# Substitutions in a minibinder against Serratia acyl carrier protein

The target is acyl carrier protein from Serratia.

Target sequence: MERSAFYEMLYDIIGNVRADSLSVLQTLKSESELHALDIHSLGLDSVEMFEMIGYIEEQCAIKIPDAQIFAFKTVGEIKRAVEVTNRLIV

Starting binder sequence: SASERHLRRVRRFGRAVDGEDLTGEQSEILGSAIAQVFEAALEQNSVTPAIRAEVARHRASIARVFDENSPEFVPLLERIEAQ

Structure prediction before any mutation:
């Protein structure tokens, strides 16, 4: 499967935050599966989730509102937040 | 480096605790996150002047979150400041 720039960024970040969760990403067969992925299935606790978003903000040079961070349910929601502020990922 | 990672985390969590209208649950999550960073930085002997400066920038908010949700973390804040 050809992997998007967003997938590759997320893979690297998860490797830094909680490498055990990389197996979840490795099983994905399409970008649609990635976008539908429940972020709780990554096995991140709230602290790790917030750290992951912080890495994304740094790599994409964006600021994601804290209220939005607490509300994310799927990886697709995170990607959409990145796309609104940094259209270079697409 | 470990110290760059800790500084980044203090900046991010500090920004969050300075935010308006945090719920009690959100404050507790952020307090736990900050305490984790403090413990790691102390354990790894990686508290730098830059980290102390960033902690000082957010001190009132960090102390408030600790006092309201997890007062047992106040000694961690004091240990960071004493480095």
């Amino acid at each position: 499967m050809e992997r998007s720039a967003f997938y590759e960024m997320l893979y690297d970040i998860i490797g830094n935050v909680r490498a055990d969760s990389l197996s979840v990403l490795q099983t994905l067969k399409s970008e649609s599966e990635l976008h539908a992925l429940d972020i709780h299935s990554l096995g991140l606790d709230s602290v790790e989730m917030f750290e992951m978003i912080g890495y994304i903000e740094e790599q994409c040079a964006i600021k994601i509102p804290d209220a939005q961070i607490f509300a994310f349910k799927t990886v697709g929601e995170i990607k959409r937040a990145v796309e609104v502020t940094n259209r270079l990922i697409v | 480096s470990a110290s760059e990672r800790h500084l980044r985390r203090v900046r991010r969590f500090g920004r969050a605790v300075d935010g308006e209208d945090l719920t009690g649950e959100q404050s507790e999550i952020l307090g736990s996150a900050i305490a984790q960073v403090f413990e790691a930085a102390l354990e790894q002997n990686s508290v730098t002047p830059a980290i102390r400066a960033e902690v000082a920038r957010h001190r009132a908010s960090i102390a408030r979150v600790f006092d309201e949700n997890s007062p047992e973390f106040v000694p961690l804040l004091e240990r960071i400041e004493a480095q």

All structures here are computer models, and every effect on binding is predicted from them rather than measured.

## 1. P75A

The binder's P75 sits in helix 4 and makes no lasting contact with the target. The P75A mutant's predicted grip is looser than that of the starting design, which remains the incumbent. The mutant cannot be placed reliably on the target, and the contacts do not explain why so remote a substitution matters.

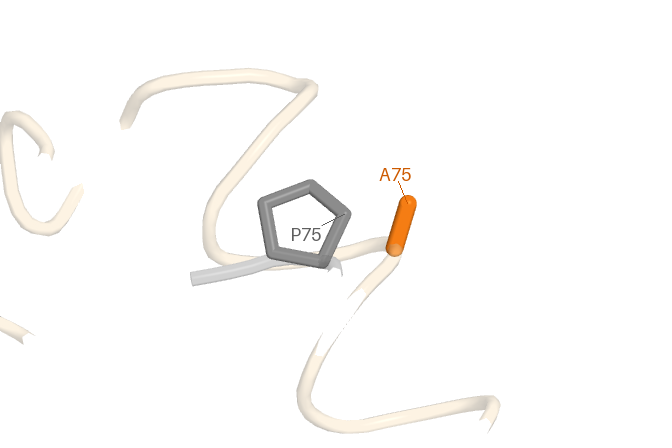
P75A is overlaid on the earlier pose with no target residue near enough to draw; close-ups show the old side chain in gray, the new in orange and target residues in blue. Each close-up shows one of several predicted models, with close polar atoms joined by dashes; the text follows the consensus of the predictions, so the two can differ.

## 2. R9A

In binder helix 1, R9 forms a salt bridge with the target's E51. With R9A, the resulting binder is predicted to hold far more loosely than the incumbent. No dependable bound arrangement emerges. Alanine has neither the charge nor the reach to pair with E51, which probably accounts for the loss.

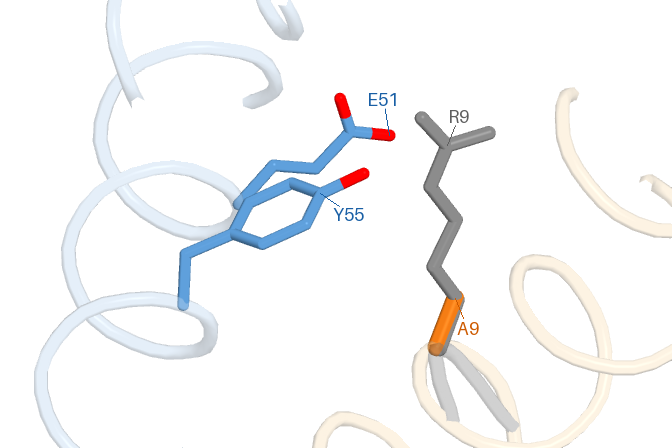
R9A is overlaid on the earlier pose beside target residues E51 and Y55.

## 3. A33Y

The binder's A33, in helix 2, only grazes the target's V47. If A33Y is engineered in, the target is expected to find the binder a far looser partner. The mutant's position on the target is uncertain. A plausible reading is that a bulky, rigid ring does not fit where the two proteins approach so closely.

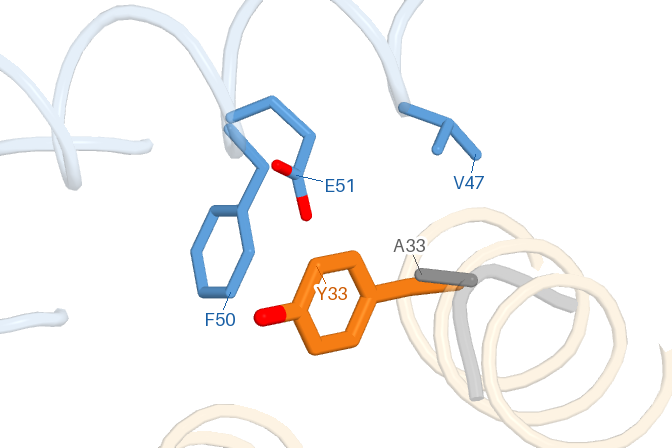
A33Y is shown with target residues V47, F50 and E51.

## 4. R8L

R8, in binder helix 1, lies against the target's Y55, hydrogen-bonds to it and forms a salt bridge with the target's E58. The R8L mutant's modelled grip is about the same as before, so the incumbent keeps R8.

Leucine rests against both Y55 and E58. Meanwhile the binder's R5 gains a hydrogen bond to the backbone of target V17 and contact with target E51. Either packing supplies much of what R8 offers, or the new R5 contacts offset the lost polar ones.

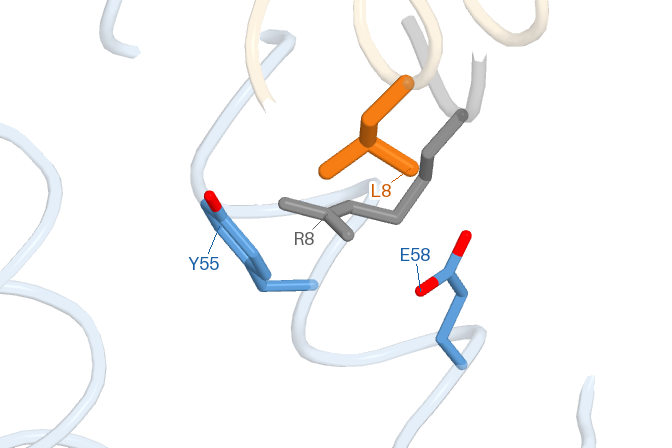
R8L is shown with target residues Y55 and E58.

## 5. Q26F

Q26, in binder helix 2, rests against the target's F70. Q26F gives a binder predicted to be looser than the incumbent. Pairing aromatic rings can be favorable, but no trustworthy complex appears here. The larger, stiffer phenylalanine may be unable to meet F70 as glutamine does.

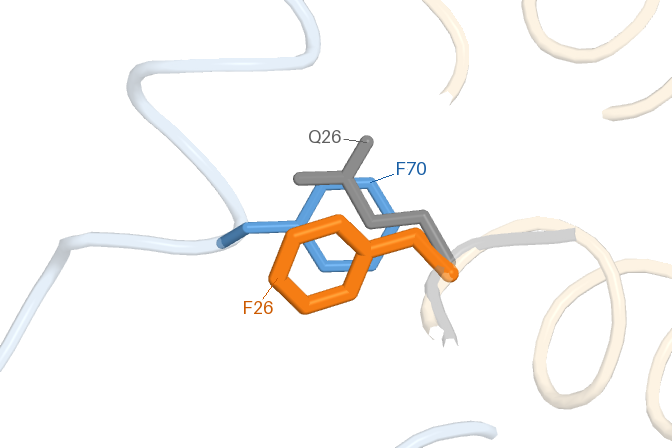
Q26F is overlaid on the earlier pose beside target residue F70.

## 6. R12L

The binder's R12, in helix 1, leans on the target's F50 and forms salt bridges with its E57 and D66. If R12L is introduced, the target is predicted to find a far looser partner. The mutant has no well-defined placement. Leucine could in principle still touch F50, but it cannot pair with acidic side chains, so the missing salt bridges are a likely cause.

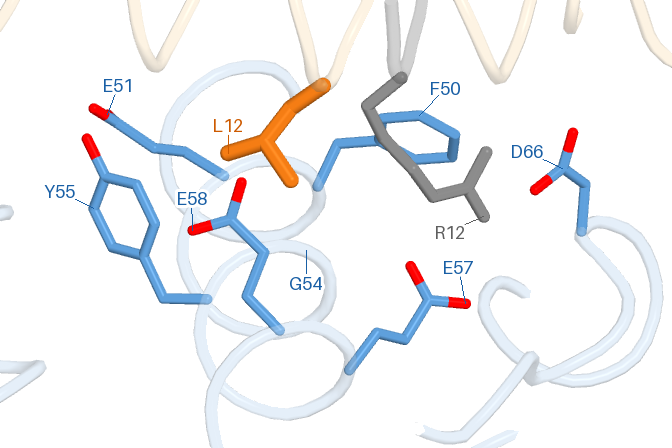
R12L is shown among target residues including F50, E57 and D66.

## 7. A16R

A16, in binder helix 1, lightly brushes the target's F50 and D66. The A16R mutant's computed grip is looser than the incumbent's, and its contacts cannot be assigned with confidence. Although acidic target residues lie nearby, a long arginine may crowd a region already served by the binder's R12 and R15.

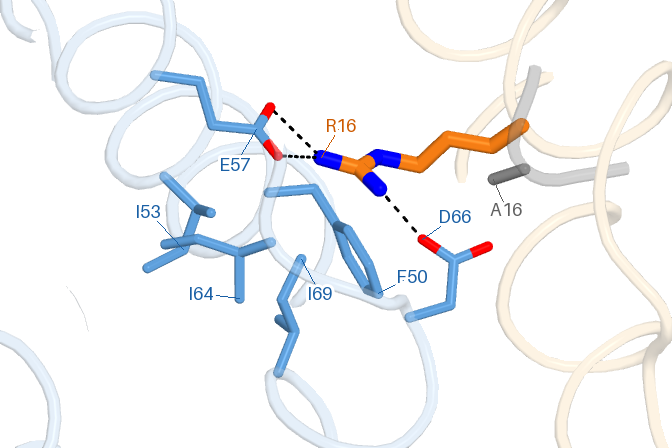
A16R is shown with target residues including F50, E57, I64 and D66.

## 8. R8N

R8N puts a short polar amide in place of the binder arginine that engages target Y55 and E58. The resulting binder is predicted to be far looser than the incumbent, and no reliable complex is found. Since uncharged leucine is tolerated here, loss of charge alone is an unlikely explanation. Asparagine offers less nonpolar surface to Y55 and suits a helix less well than arginine or leucine, and either could matter.

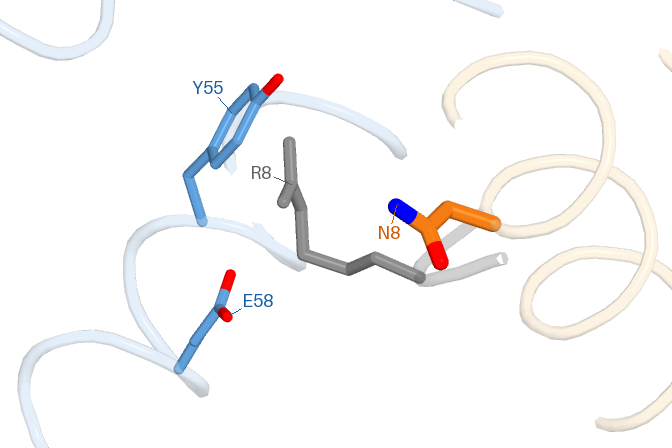
R8N is shown with target residues Y55 and E58.

## 9. A33D

The binder's A33 offers only a methyl group at the edge of target V47. If A33D is engineered in, the target is expected to find a tighter partner. This mutant becomes the incumbent, and D33 is carried forward.

Aspartate hydrogen-bonds to the side chain and backbone of target S46 and nestles against target D45 and V47. S46 lies at the start of a helix, where exposed backbone amides often welcome a carboxylate. That benefit apparently outweighs having the like charge of D45 close by.

Elsewhere, binder R9 gains a hydrogen bond to the backbone of target V17, and binder L22 meets target D66. Binder D21 also comes near the like-charged D66, while binder F13 loses its packing against target F50.

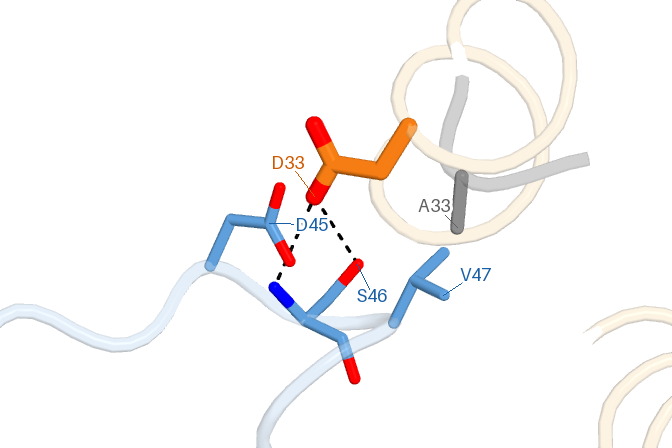
A33D is shown with target residues D45, S46 and V47, with the old binder overlaid on the new pose.

## 10. D33L

The binder's D33 now hydrogen-bonds to target S46 and touches target D45 and V47. The D33L mutant's predicted grip is looser than before.

Leucine fits against target S46, V47 and F50, but without the hydrogen bonds. Among other shifts, binder F13 gains contact with V47 and F50, while binder R9 loses its bond to the backbone of target V17. Removing the repulsion with D45 and adding nonpolar surface seem not to repay the lost polar contacts.

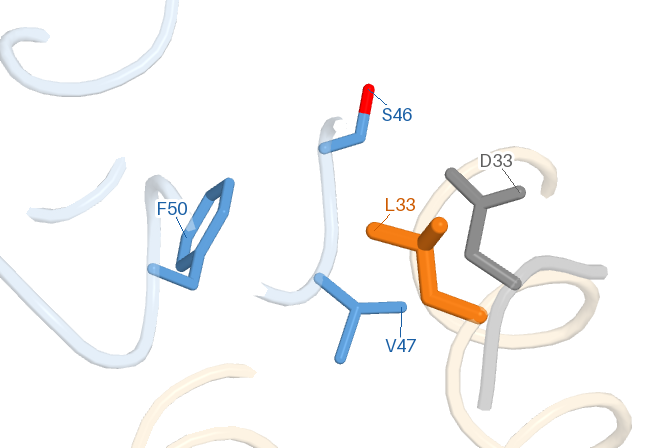
D33L is shown with target residues S46, V47 and F50, with the old binder overlaid on the new pose.

## 11. R12Y

R12Y places an aromatic ring where the binder's arginine spans target F50, E57 and D66. The result is predicted to bind far more loosely than the incumbent. Modelling yields no convincing complex. Tyrosine can pack and donate a hydrogen bond, but like leucine it lacks positive charge, which again suggests that the salt bridges matter.

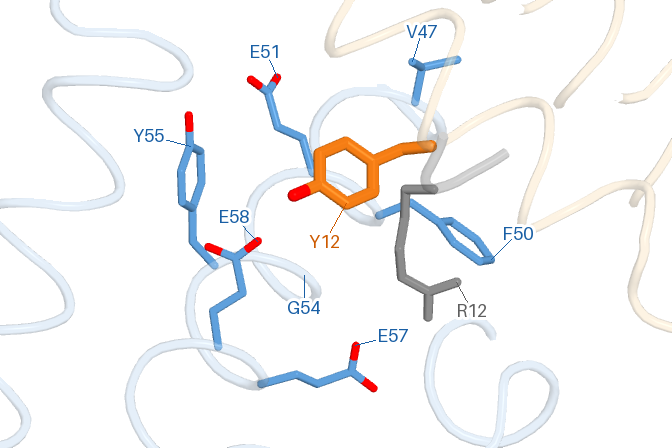
R12Y is shown among target residues including F50, G54 and E57.

## 12. D33P

D33 reaches target S46 from within binder helix 2. With D33P built in, the target is expected to find the binder a far looser partner. No settled binding arrangement is obtained. Proline removes the carboxylate, as leucine does, but also lacks the backbone amide hydrogen that a helix relies on. Distortion of helix 2 could explain the heavier penalty.

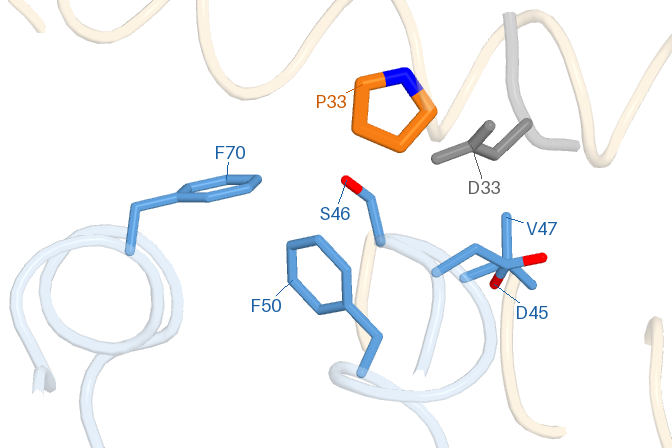
D33P is shown with target residues including D45, S46 and V47.

## 13. Q26E

Q26E nearly preserves the shape of the binder glutamine lying against target F70, while adding a negative charge. This mutant's modelled grip is far looser than the incumbent's, and its placement is unresolved. A carboxylate is costly to shield from water beside an aromatic ring, and the acidic target surface may repel it as well.

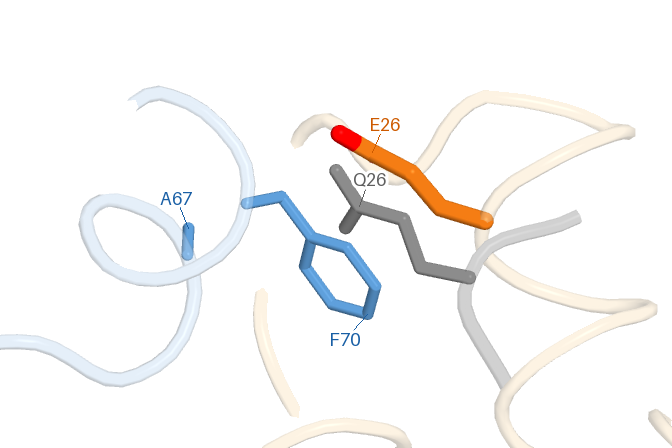
Q26E is shown with target residues A67 and F70.

## 14. Q26V

The next substitution, Q26V, exchanges the same binder glutamine beside target F70 for a short, branched hydrocarbon. The resulting binder is predicted to be far looser than the incumbent. There are no dependable contacts to inspect, but valine may fall short of F70 and is less favorable in a helix. Taken with phenylalanine and glutamate, it suggests a preference for a flexible, neutral side chain of glutamine's length.

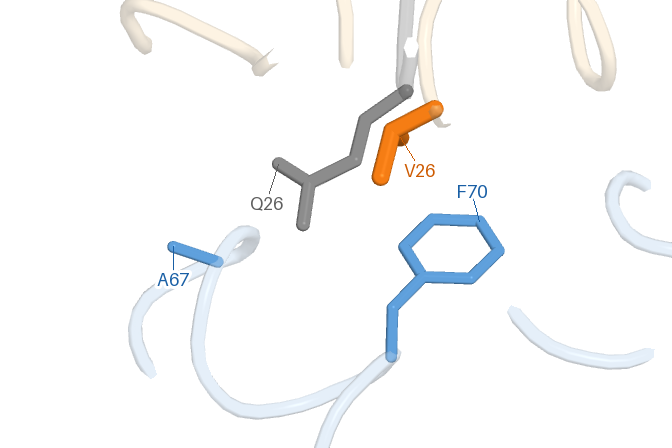
Q26V is shown with target residues A67 and F70.

## 15. R9K

In the incumbent, R9 forms a salt bridge with target E51, lies along target V47 and E51, and hydrogen-bonds to the backbone of target V17. If R9K is introduced, the target is predicted to find a far looser partner. The mutant cannot be positioned with confidence. Lysine keeps the charge that alanine removes, so this site probably also depends on arginine's longer reach and its flat, hydrogen-bonding guanidinium group.

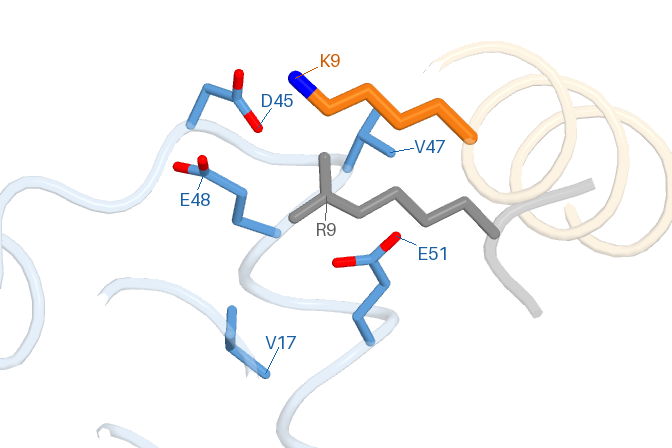
R9K is shown with target residues including V17, V47 and E51.

## 16. I34L

I34, in binder helix 2, touches the target's V47. The I34L mutant's predicted grip is far tighter than before. It becomes the incumbent, carrying both D33 and L34.

Leucine itself makes no persistent contact with the target. Instead, binder R5 gains packing and a salt bridge with target E51, and binder F13 meets V47. Binder D21 no longer sits close to the like charge of target D66. In exchange, binder R9 loses its bond to target V17, and binder A16 its packing against target F50. The benefit appears indirect: leucine may stabilize helix 2 or adjust how the binder's helices sit together.

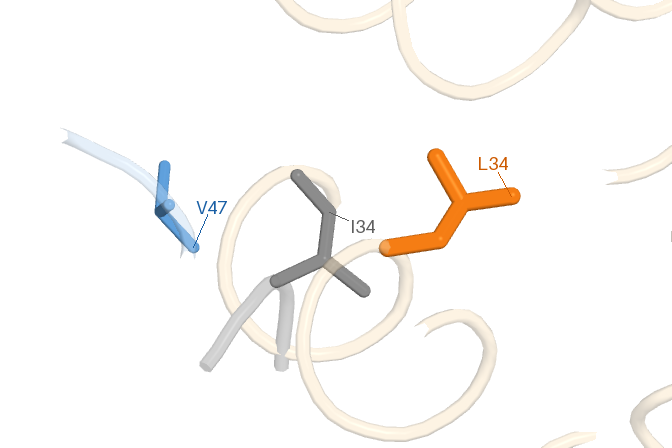
I34L is shown with target residue V47.

## 17. F13L

In the current incumbent, F13 of binder helix 1 lies against target V47 and F50. F13L yields a binder predicted to be tighter, and it becomes the incumbent, with L13 joining D33 and L34.

Leucine keeps the contact with F50 and gives up the one with V47, while binder R12 gains packing against target G54. The smaller side chain may let helix 1 settle more closely onto the target.

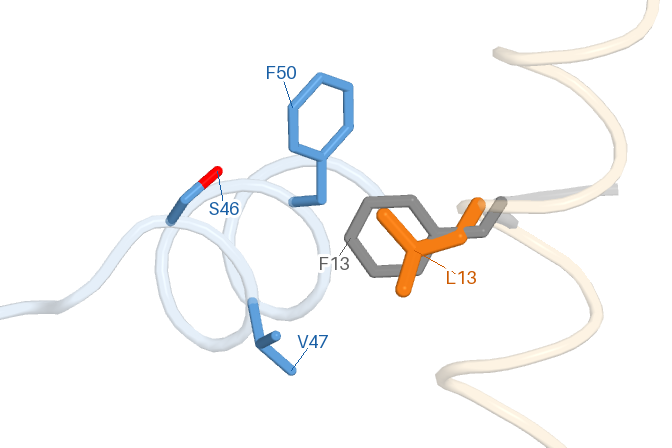
F13L is shown with target residues S46, V47 and F50.

## 18. R12Y with L13 and L34

The binder's R12 now rests on target F50 and G54 and retains its salt bridges to target E57 and D66. If R12Y is engineered into this background, the target is expected to find a far looser partner, so the incumbent stands. Once more, no reliable complex emerges. The surrounding substitutions apparently do not relieve the need for a long, positively charged side chain here.

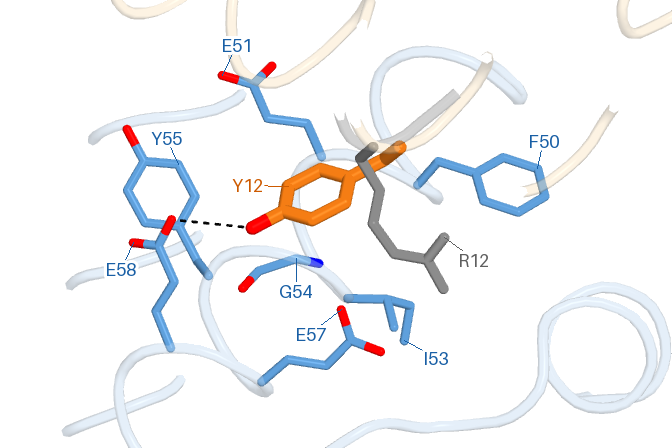
R12Y is shown among target residues including F50, I53, G54 and E57.

## What the predictions favor

The best design in the series carries F13L, A33D and I34L, and is predicted to bind far more tightly than the starting design.

Final binder sequence: SASERHLRRVRRLGRAVDGEDLTGEQSEILGSDLAQVFEAALEQNSVTPAIRAEVARHRASIARVFDENSPEFVPLLERIEAQ

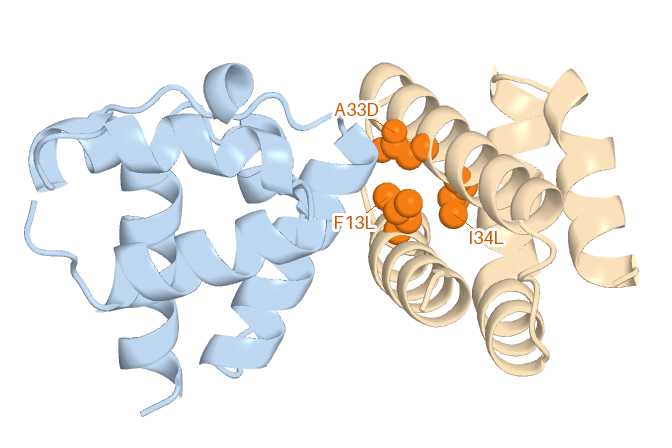
The final complex is shown with the target in pale blue, the binder in pale orange and the side chains that differ from the start as orange spheres.

On binder helix 1, the predictions favor arginines matched to particular acidic target residues. R9 pairs with target E51, and even lysine is a poor replacement. R12 pairs with target E57 and D66 while covering F50. Binder R5 and R15 add salt bridges to E51 and E57 respectively, though neither is varied here. Binder position 8 accepts arginine or leucine, both helix-friendly and able to pack against target Y55.

The target's nonpolar residues are met mostly by side chains of moderate size. Binder L13, A16 and L30 cover target F50; binder Q26, I29 and L30 meet target F70; and binder Q36 and V37 lie against target V47. The predictions also favor aspartate at binder position 33, hydrogen-bonded to target S46, and leucine at position 34, which seems to help without touching the target.

The models disfavor bulky additions to the binder such as Y33 and R16, poor helix formers such as N8 and P33, and every tested replacement for R9, R12 or Q26. They also favor keeping the binder's distant P75, for reasons the contacts do not reveal.